Biochemist: How does a minibinder grip a surface that mixes charges, hydroxyl groups and exposed aromatic rings, when water competes for every polar contact? The target is an HTH araC/xylS-type domain-containing protein from a Lachnospiraceae bacterium.

Target sequence: MQEDDLKESPGMIRREVYEAHRYITEHFMEPLTWENVADHIGLSGNYLRSLYMEVYAESLSHTITDCRMRFAARLLVTTTRQVQEIGDEAMFGDTAYFCRKFKAWYGMTPTQYRKKYSCVGNCENFVERIRAAGEE

Starting binder: MSLEEAASRLAEAIKRGASYEELVRLAREFLEAANELLRRGELTPKEAGEVLAKKMGMNEEDADGLMEGALKEGEDEEELVDDFLRLARQ

Computed backbone of the complex, before any changes:
């Protein structure tokens, strides 16, 4: 008999953990915290946190940030929106903070990411030329 | 508890590999101490970063970024712990 034999069965609890993950993927564009995820699921925050870590090997807050970072990365490669606008839409209130977090997440700045992966990267130069010419 | 004591407890816990729950609790205590001092005008996020850098053995730029996130941008204690652990692996 070992202490590990007292571990809860993952099968009974995995549904709530999967539901927490799904809730995050559906609501990351809102003021979302690990506490209000736990409140939605109906588990204590500490309990959900430990179960979530067991299943996903990541914190609830990490998943929230990951969703927001993936959203930002998608906008960088599919649109010509300014980095500041993308950061704001991804729920980051400060552009410098967004860029630092993005670089920590992807290993490069948002501008570098767009340059490397955008299928529409040259369109922002075109828009900037029109804006500078005063025609917009 | 003083800000330095809270930082020291968190640093020790990270070094000994404390559970995620303990790290989150200690990070919350650190943030509560820092926010109380900020509210009273007795601390800036940069000064909190200096305390953290000294106690955690991290460079000041990383500590400044962590404190800006946690004290100005609303990052929670899970995010703070996650970043500490990520930085410790680099």
């Amino acid at each position: 008999m070992q202490e590990d034999d007292l571990k809860e069965s993952p099968g009974m609890i995995r549904r709530e953990v999967y539901e927490a993950h799904r809730y995050i993927t559906e609501h990351f564009m809102e003021p979302l915290t690990w506490e209000n995820v736990a409140d939605h699921i109906g588990l204590s925050g500490n309990y959900l946190r430990s179960l979530y870590m067991e299943v996903y090997a990541e914190s609830l807050s990490h998943t929230i940030t990951d969703c927001r970072m993936r959203f930002a990365a998608r906008l960088l490669v599919t649109t010509t929106r300014q980095v500041q606008e993308i950061g704001d839409e991804a729920m980051f209130g400060d552009t410098a903070y967004f860029c630092r977090k993005f670089k920590a997440w992807y290993g490069m700045t948002p501008t570098q990411y767009r340059k490397k992966y955008s299928c529409v990267g040259n369109c922002e130069n075109f828009v900037e030329r029109i804006r500078a010419a005063g025609e917009e | 508890m003083s800000l330095e004591e809270a930082a020291s407890r968190l640093a020790e816990a990270i070094k000994r590999g404390a559970s995620y729950e303990e790290l989150v609790r200690l990070a919350r205590e650190f943030l509560e101490a820092a926010n109380e001092l900020l509210r009273r005008g007795e601390l800036t996020p940069k000064e909190a970063g200096e305390v953290l850098a000294k106690k955690m053995g991290m460079n000041e730029e990383d500590a400044d970024g962590l404190m800006e996130g946690a004290l100005k941008e609303g990052e929670d204690e899970e995010e703070l712990v996650d970043d500490f652990l990520r930085l410790a692996r680099q």

Structural biologist: Nothing here is measured: the structures are computed, and each mutation's effect is inferred from how a model rates the interface.

Biochemist: Take p.Tyr20His with p.Glu78Leu. The binder's Tyr20 rests against target Arg49, Met53 and Ser59. Its Glu78, in helix 5, salt-bridges Arg49, hydrogen-bonds to Ser61 and touches Trp34 and Ser59.

Structural biologist: That candidate ranks far lower, with no reliable docking. Leucine cannot replace those polar bonds, though the histidine may also contribute.

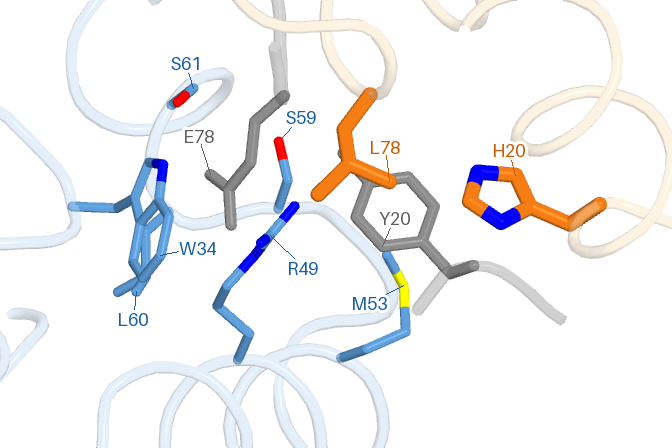
Mutations p.Glu78Leu and p.Tyr20His near target Arg49, Met53 and Ser61, with old side chains gray, new ones orange and target residues blue. Dashes in these pictures mark polar contacts in a single prediction; the text follows the consensus of the predictions, so the two can differ.

Biochemist: What about p.Glu73Asp and p.Asp83Asn? Loop residue Glu73 touches target Tyr97 near the like-charged Asp94, while Asp83 salt-bridges target Lys101.

Structural biologist: They are predicted to diminish binding. Asp73 gains a bridge to target Arg100 but remains near Asp94, and Asn83 only grazes Lys101. Losing that charge pair may outweigh the gain.

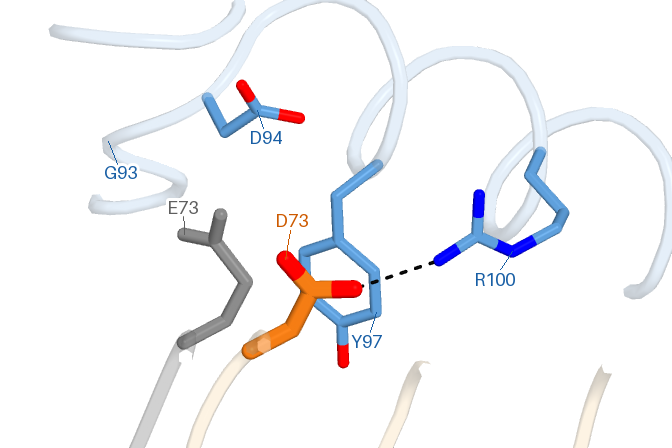
Mutation p.Glu73Asp beside target Asp94, Tyr97 and Arg100.

Biochemist: And p.Arg28Phe with p.Glu77Arg? Arg28 pairs with target Glu35, which also lies near the binder's Glu77.

Structural biologist: Predicted affinity is much lower, and the placement is uncertain. Phenylalanine forfeits the bridge, and Arg77 might be repelled by target Arg49.

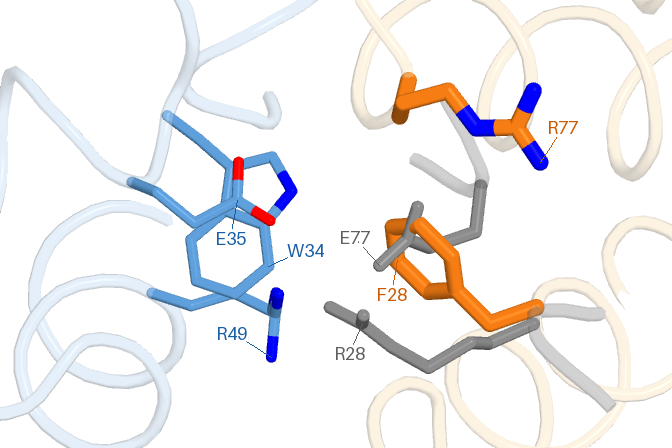
Mutations p.Glu77Arg and p.Arg28Phe overlaid on the earlier pose, with target Trp34, Glu35 and Arg49.

Biochemist: Consider p.Glu75Ile and p.Asp82Met. Loop residue Glu75 hydrogen-bonds to target Tyr97 and salt-bridges Lys101; Asp82 hydrogen-bonds to target Ser59.

Structural biologist: Together they are predicted to be strongly deleterious. No convincing complex emerges, plausibly because hydrophobic side chains leave those polar partners unsatisfied.

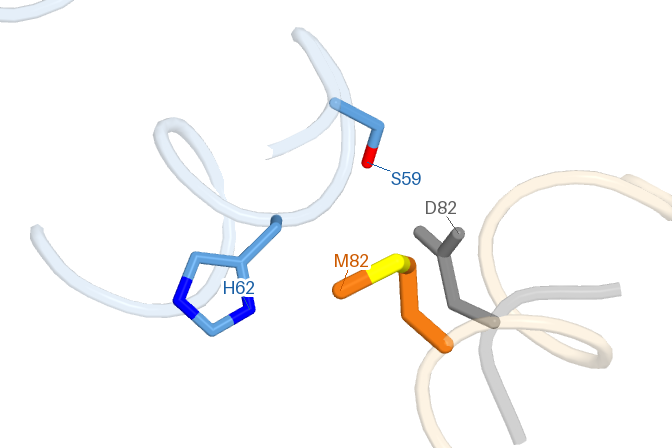
Mutation p.Asp82Met beside target Ser59 and His62.

Biochemist: How about p.Gly65Lys with p.Glu78Phe? Gly65, in helix 4, just brushes target Arg100, and Glu78 holds Arg49 and Ser61.

Structural biologist: This ranks far lower, without a dependable binding mode. Position 78 again loses its carboxylate, and lysine would bring positive charge toward Arg100. Either could be responsible.

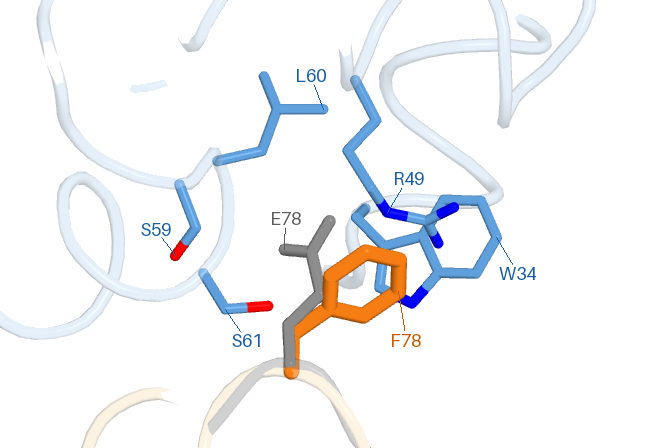
Mutation p.Glu78Phe overlaid on the earlier pose, with target Trp34, Arg49 and Ser61.

Biochemist: Suppose p.Gly65Ser, beside target Arg100, accompanies p.Glu75Gln, where the glutamate bonds to Tyr97 and Lys101?

Structural biologist: Predicted affinity is lower. Serine still scarcely reaches Arg100. Glutamine touches Tyr97 but loses both bonds, suggesting that charge matters at 75.

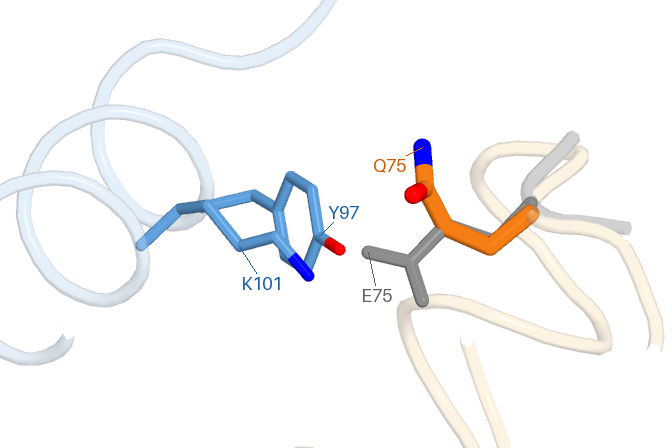
Mutation p.Glu75Gln beside target Tyr97 and Lys101.

Biochemist: What of p.Glu73His and p.Asp82Glu? Glu73 sits by target Asp94 and Tyr97, and Asp82 bonds to Ser59.

Structural biologist: The pair is predicted to boost binding and becomes the current lead. His73 contacts Asp94 and Tyr97 without the like-charge repulsion. The longer Glu82 bonds to both side chain and backbone of Ser59 and reaches target His62. Either could help. The binder also shifts: its Asp76 gains a bridge to target Arg49, while its Tyr20 leaves Arg49 and Ser59.

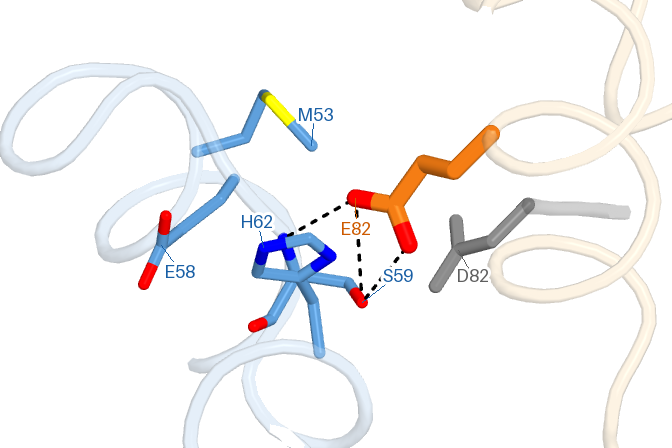
Mutation p.Asp82Glu beside target Ser59 and His62.

Biochemist: On that lead, what do p.Tyr20Phe and p.Gly65Val do? Tyr20 now touches target Met53, and Gly65 skims Arg100.

Structural biologist: They are predicted to be neutral, so neither is kept. Phe20 retains Met53, Val65 meets target Tyr97, Arg100 and Lys101, and the binder's Asp64 bridges to Arg100. A gain and a loss might be cancelling.

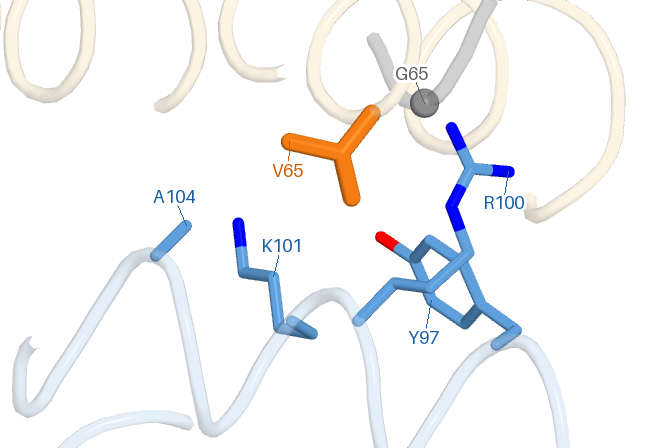
Mutation p.Gly65Val among target Tyr97, Arg100 and Lys101.

Biochemist: And p.Leu80Phe with p.Phe84Leu, in helix 5? Neither original residue consistently touches the target.

Structural biologist: The candidate ranks lower. The replacements make no lasting contact either, but the bridge from binder Asp76 to target Arg49 disappears. Altered packing inside the binder is a possible cause.

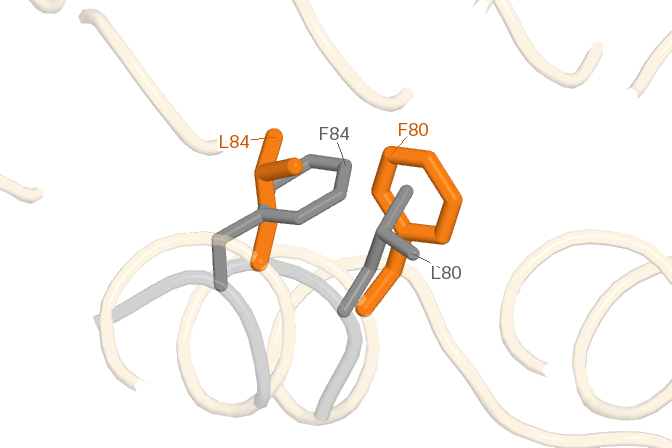
Mutations p.Leu80Phe and p.Phe84Leu, with no target residue close enough to draw.

Biochemist: Take p.Glu78Ser and p.Glu82Thr. Glu78 bridges to target Arg49, and Glu82 holds Ser59 and His62.

Structural biologist: Predicted affinity is far lower, and the docking is unresolved. Short hydroxyl side chains probably lack the reach and charge of the glutamates.

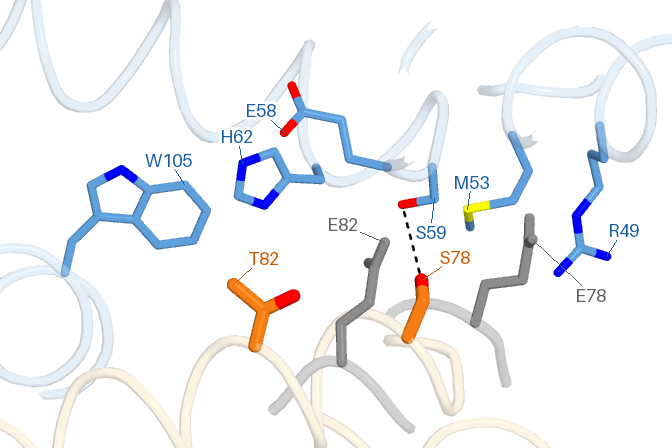
Mutations p.Glu82Thr and p.Glu78Ser near target Arg49, Ser59 and His62.

Biochemist: What about p.Gly69Leu, where helix 4 grazes target Tyr97, plus p.Glu82Arg at the Ser59 contact?

Structural biologist: They are predicted to diminish binding sharply, leaving no trustworthy arrangement. Arginine cannot accept hydrogen bonds as glutamate does, and leucine may crowd Tyr97.

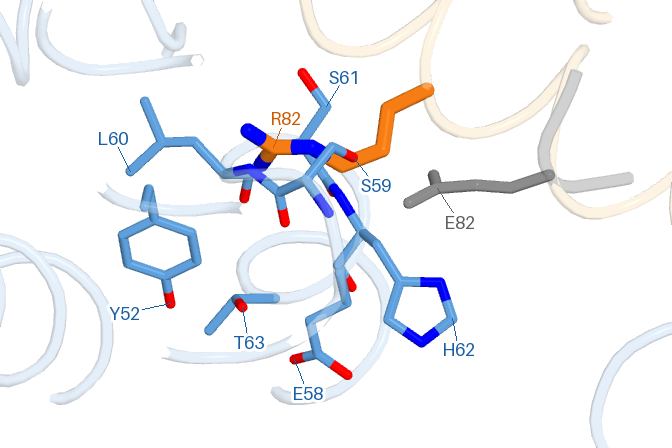
Mutation p.Glu82Arg overlaid on the earlier pose, with target Ser59 and His62.

Biochemist: And p.Gly65Arg with p.Arg86Leu? Gly65 is beside target Arg100, while Arg86, in helix 5, lies against target Trp105.

Structural biologist: That ranks much lower. The binder moves, and neither new residue keeps steady contact. Repulsion from Arg100 and loss of the tryptophan contact are both plausible causes.

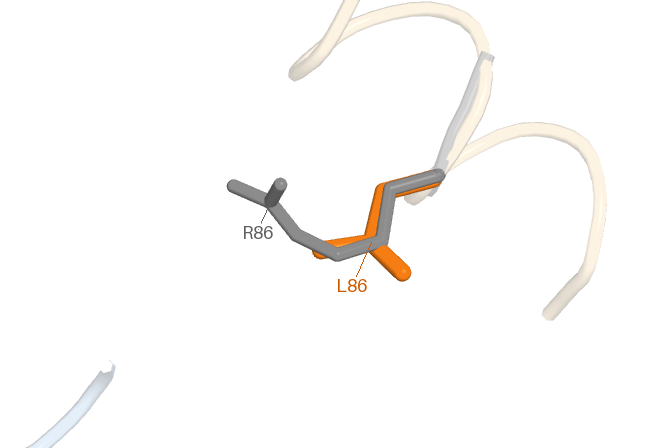
Mutation p.Arg86Leu, with the old binder overlaid on the new pose and no target residue close enough to draw.

Biochemist: Consider p.Leu38His with p.Gly65Val. Leu38, in helix 2, has no persistent target contact, and Gly65 hardly reaches Arg100.

Structural biologist: This combination is predicted to be beneficial, making it the current lead. Val65 nestles against target Arg100 and Lys101, probably using their hydrocarbon stems. Binder Asp64 bridges to Arg100, and Glu79 hydrogen-bonds to target Thr65. His38 makes no steady contact, but valine was neutral alongside Phe20, so it cannot take sole credit.

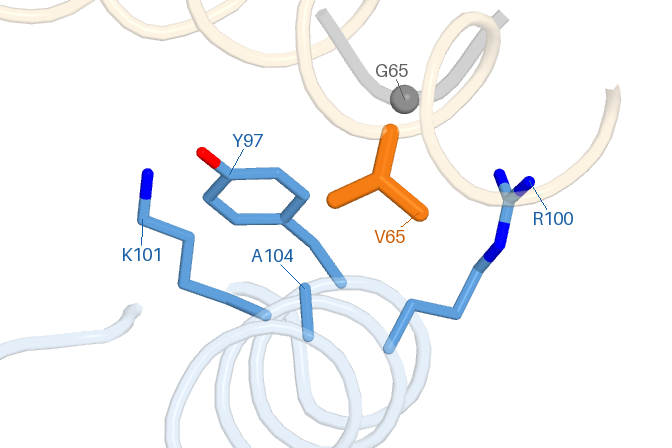
Mutation p.Gly65Val beside target Arg100 and Lys101.

Biochemist: What happens with p.Tyr20Phe and p.Phe84Leu? Tyr20 touches target Met53; Phe84 has no regular partner on the target.

Structural biologist: Predicted affinity is much lower. Phe20 keeps Met53, yet binder Glu77, Arg86 and Leu87 lose target Arg49, Trp105 and Ala104, respectively. Both candidates carrying Leu84 rank lower, hinting that Phe84 supports helix 5.

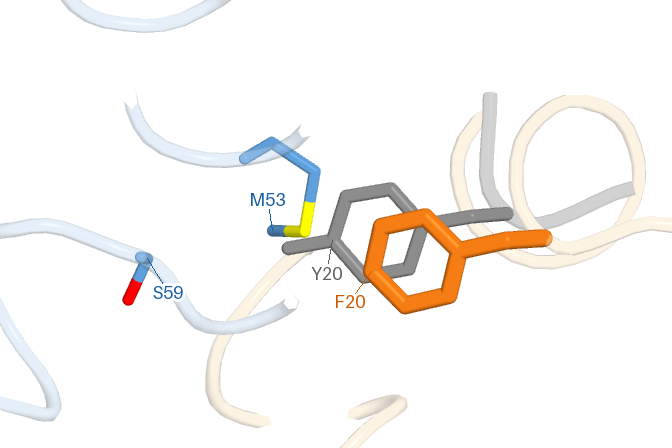
Mutation p.Tyr20Phe near target Met53 and Ser59.

Biochemist: And p.Arg39Glu with p.Lys72Glu, in helices 2 and 4? Neither residue stays in touch with the target.

Structural biologist: It ranks about level, and the current lead stands. Neither glutamate finds a stable partner, so extra negative charge alone seems to offer little.

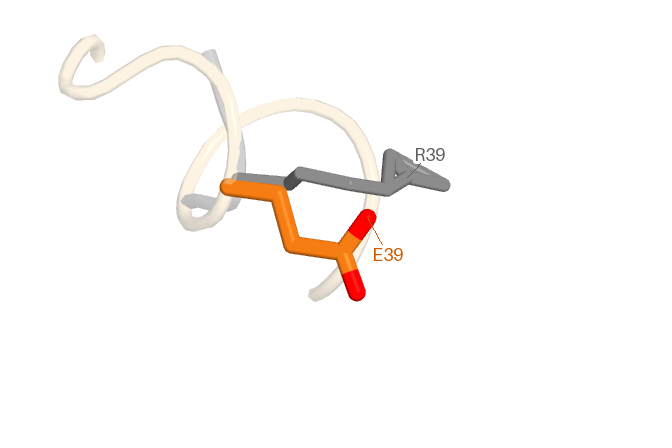
Mutation p.Arg39Glu, with no target residue close enough to draw.

Biochemist: What about p.Glu75Tyr and p.Asp76Leu in the loop? Glu75 holds target Tyr97 and Lys101, while Asp76 holds Arg49 and Ser61.

Structural biologist: They are predicted to be severely deleterious, with no credible docking. Removing both carboxylates presumably disconnects the loop from two basic residues at once.

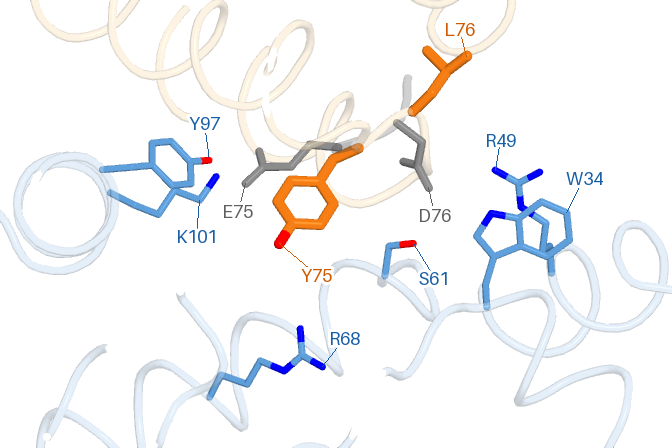
Mutations p.Glu75Tyr and p.Asp76Leu overlaid on the earlier pose, with target Arg49, Ser61, Tyr97 and Lys101.

Biochemist: Which design comes out best overall?

Structural biologist: The one carrying p.Leu38His, p.Gly65Val, p.Glu73His and p.Asp82Glu. It ranks far higher than the start, and its interface is predicted with confidence.

Final binder: MSLEEAASRLAEAIKRGASYEELVRLAREFLEAANELHRRGELTPKEAGEVLAKKMGMNEEDADVLMEGALKHGEDEEELVEDFLRLARQ

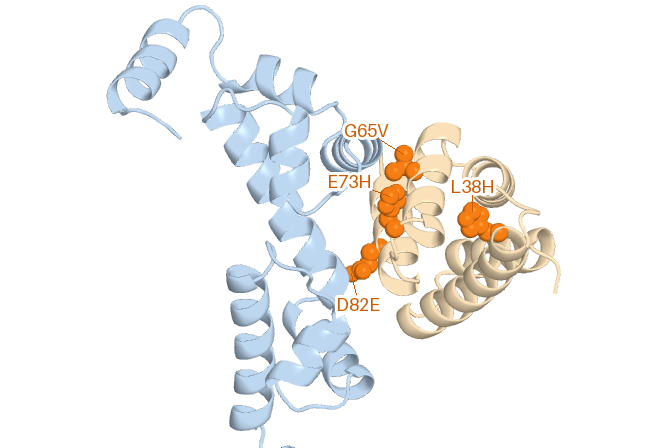
The final complex, target pale blue and binder pale orange, with side chains that differ from the start as orange spheres.

Biochemist: So what does this target want?

Structural biologist: The predictions favor well-placed carboxylates on helix 4, the following loop and helix 5. Binder Asp76, Glu77 and Glu78 meet target Arg49; Glu75 and Asp83 meet Lys101; and Glu61, Asp64 and Glu68 meet Arg100. Binder Glu79 and Glu82 hydrogen-bond to target Thr65 and Ser59.

Around those, they favor a compact hydrophobic residue at 65, histidine at 73 against target Tyr97, Arg86 against target Trp105, and keeping the binder's Tyr20 and Phe84. They disfavor removing the acids at 75, 76, 78, 82 or 83 and adding positive charge at 65 or 77. Because the mutations come in pairs, each single-position preference remains an inference.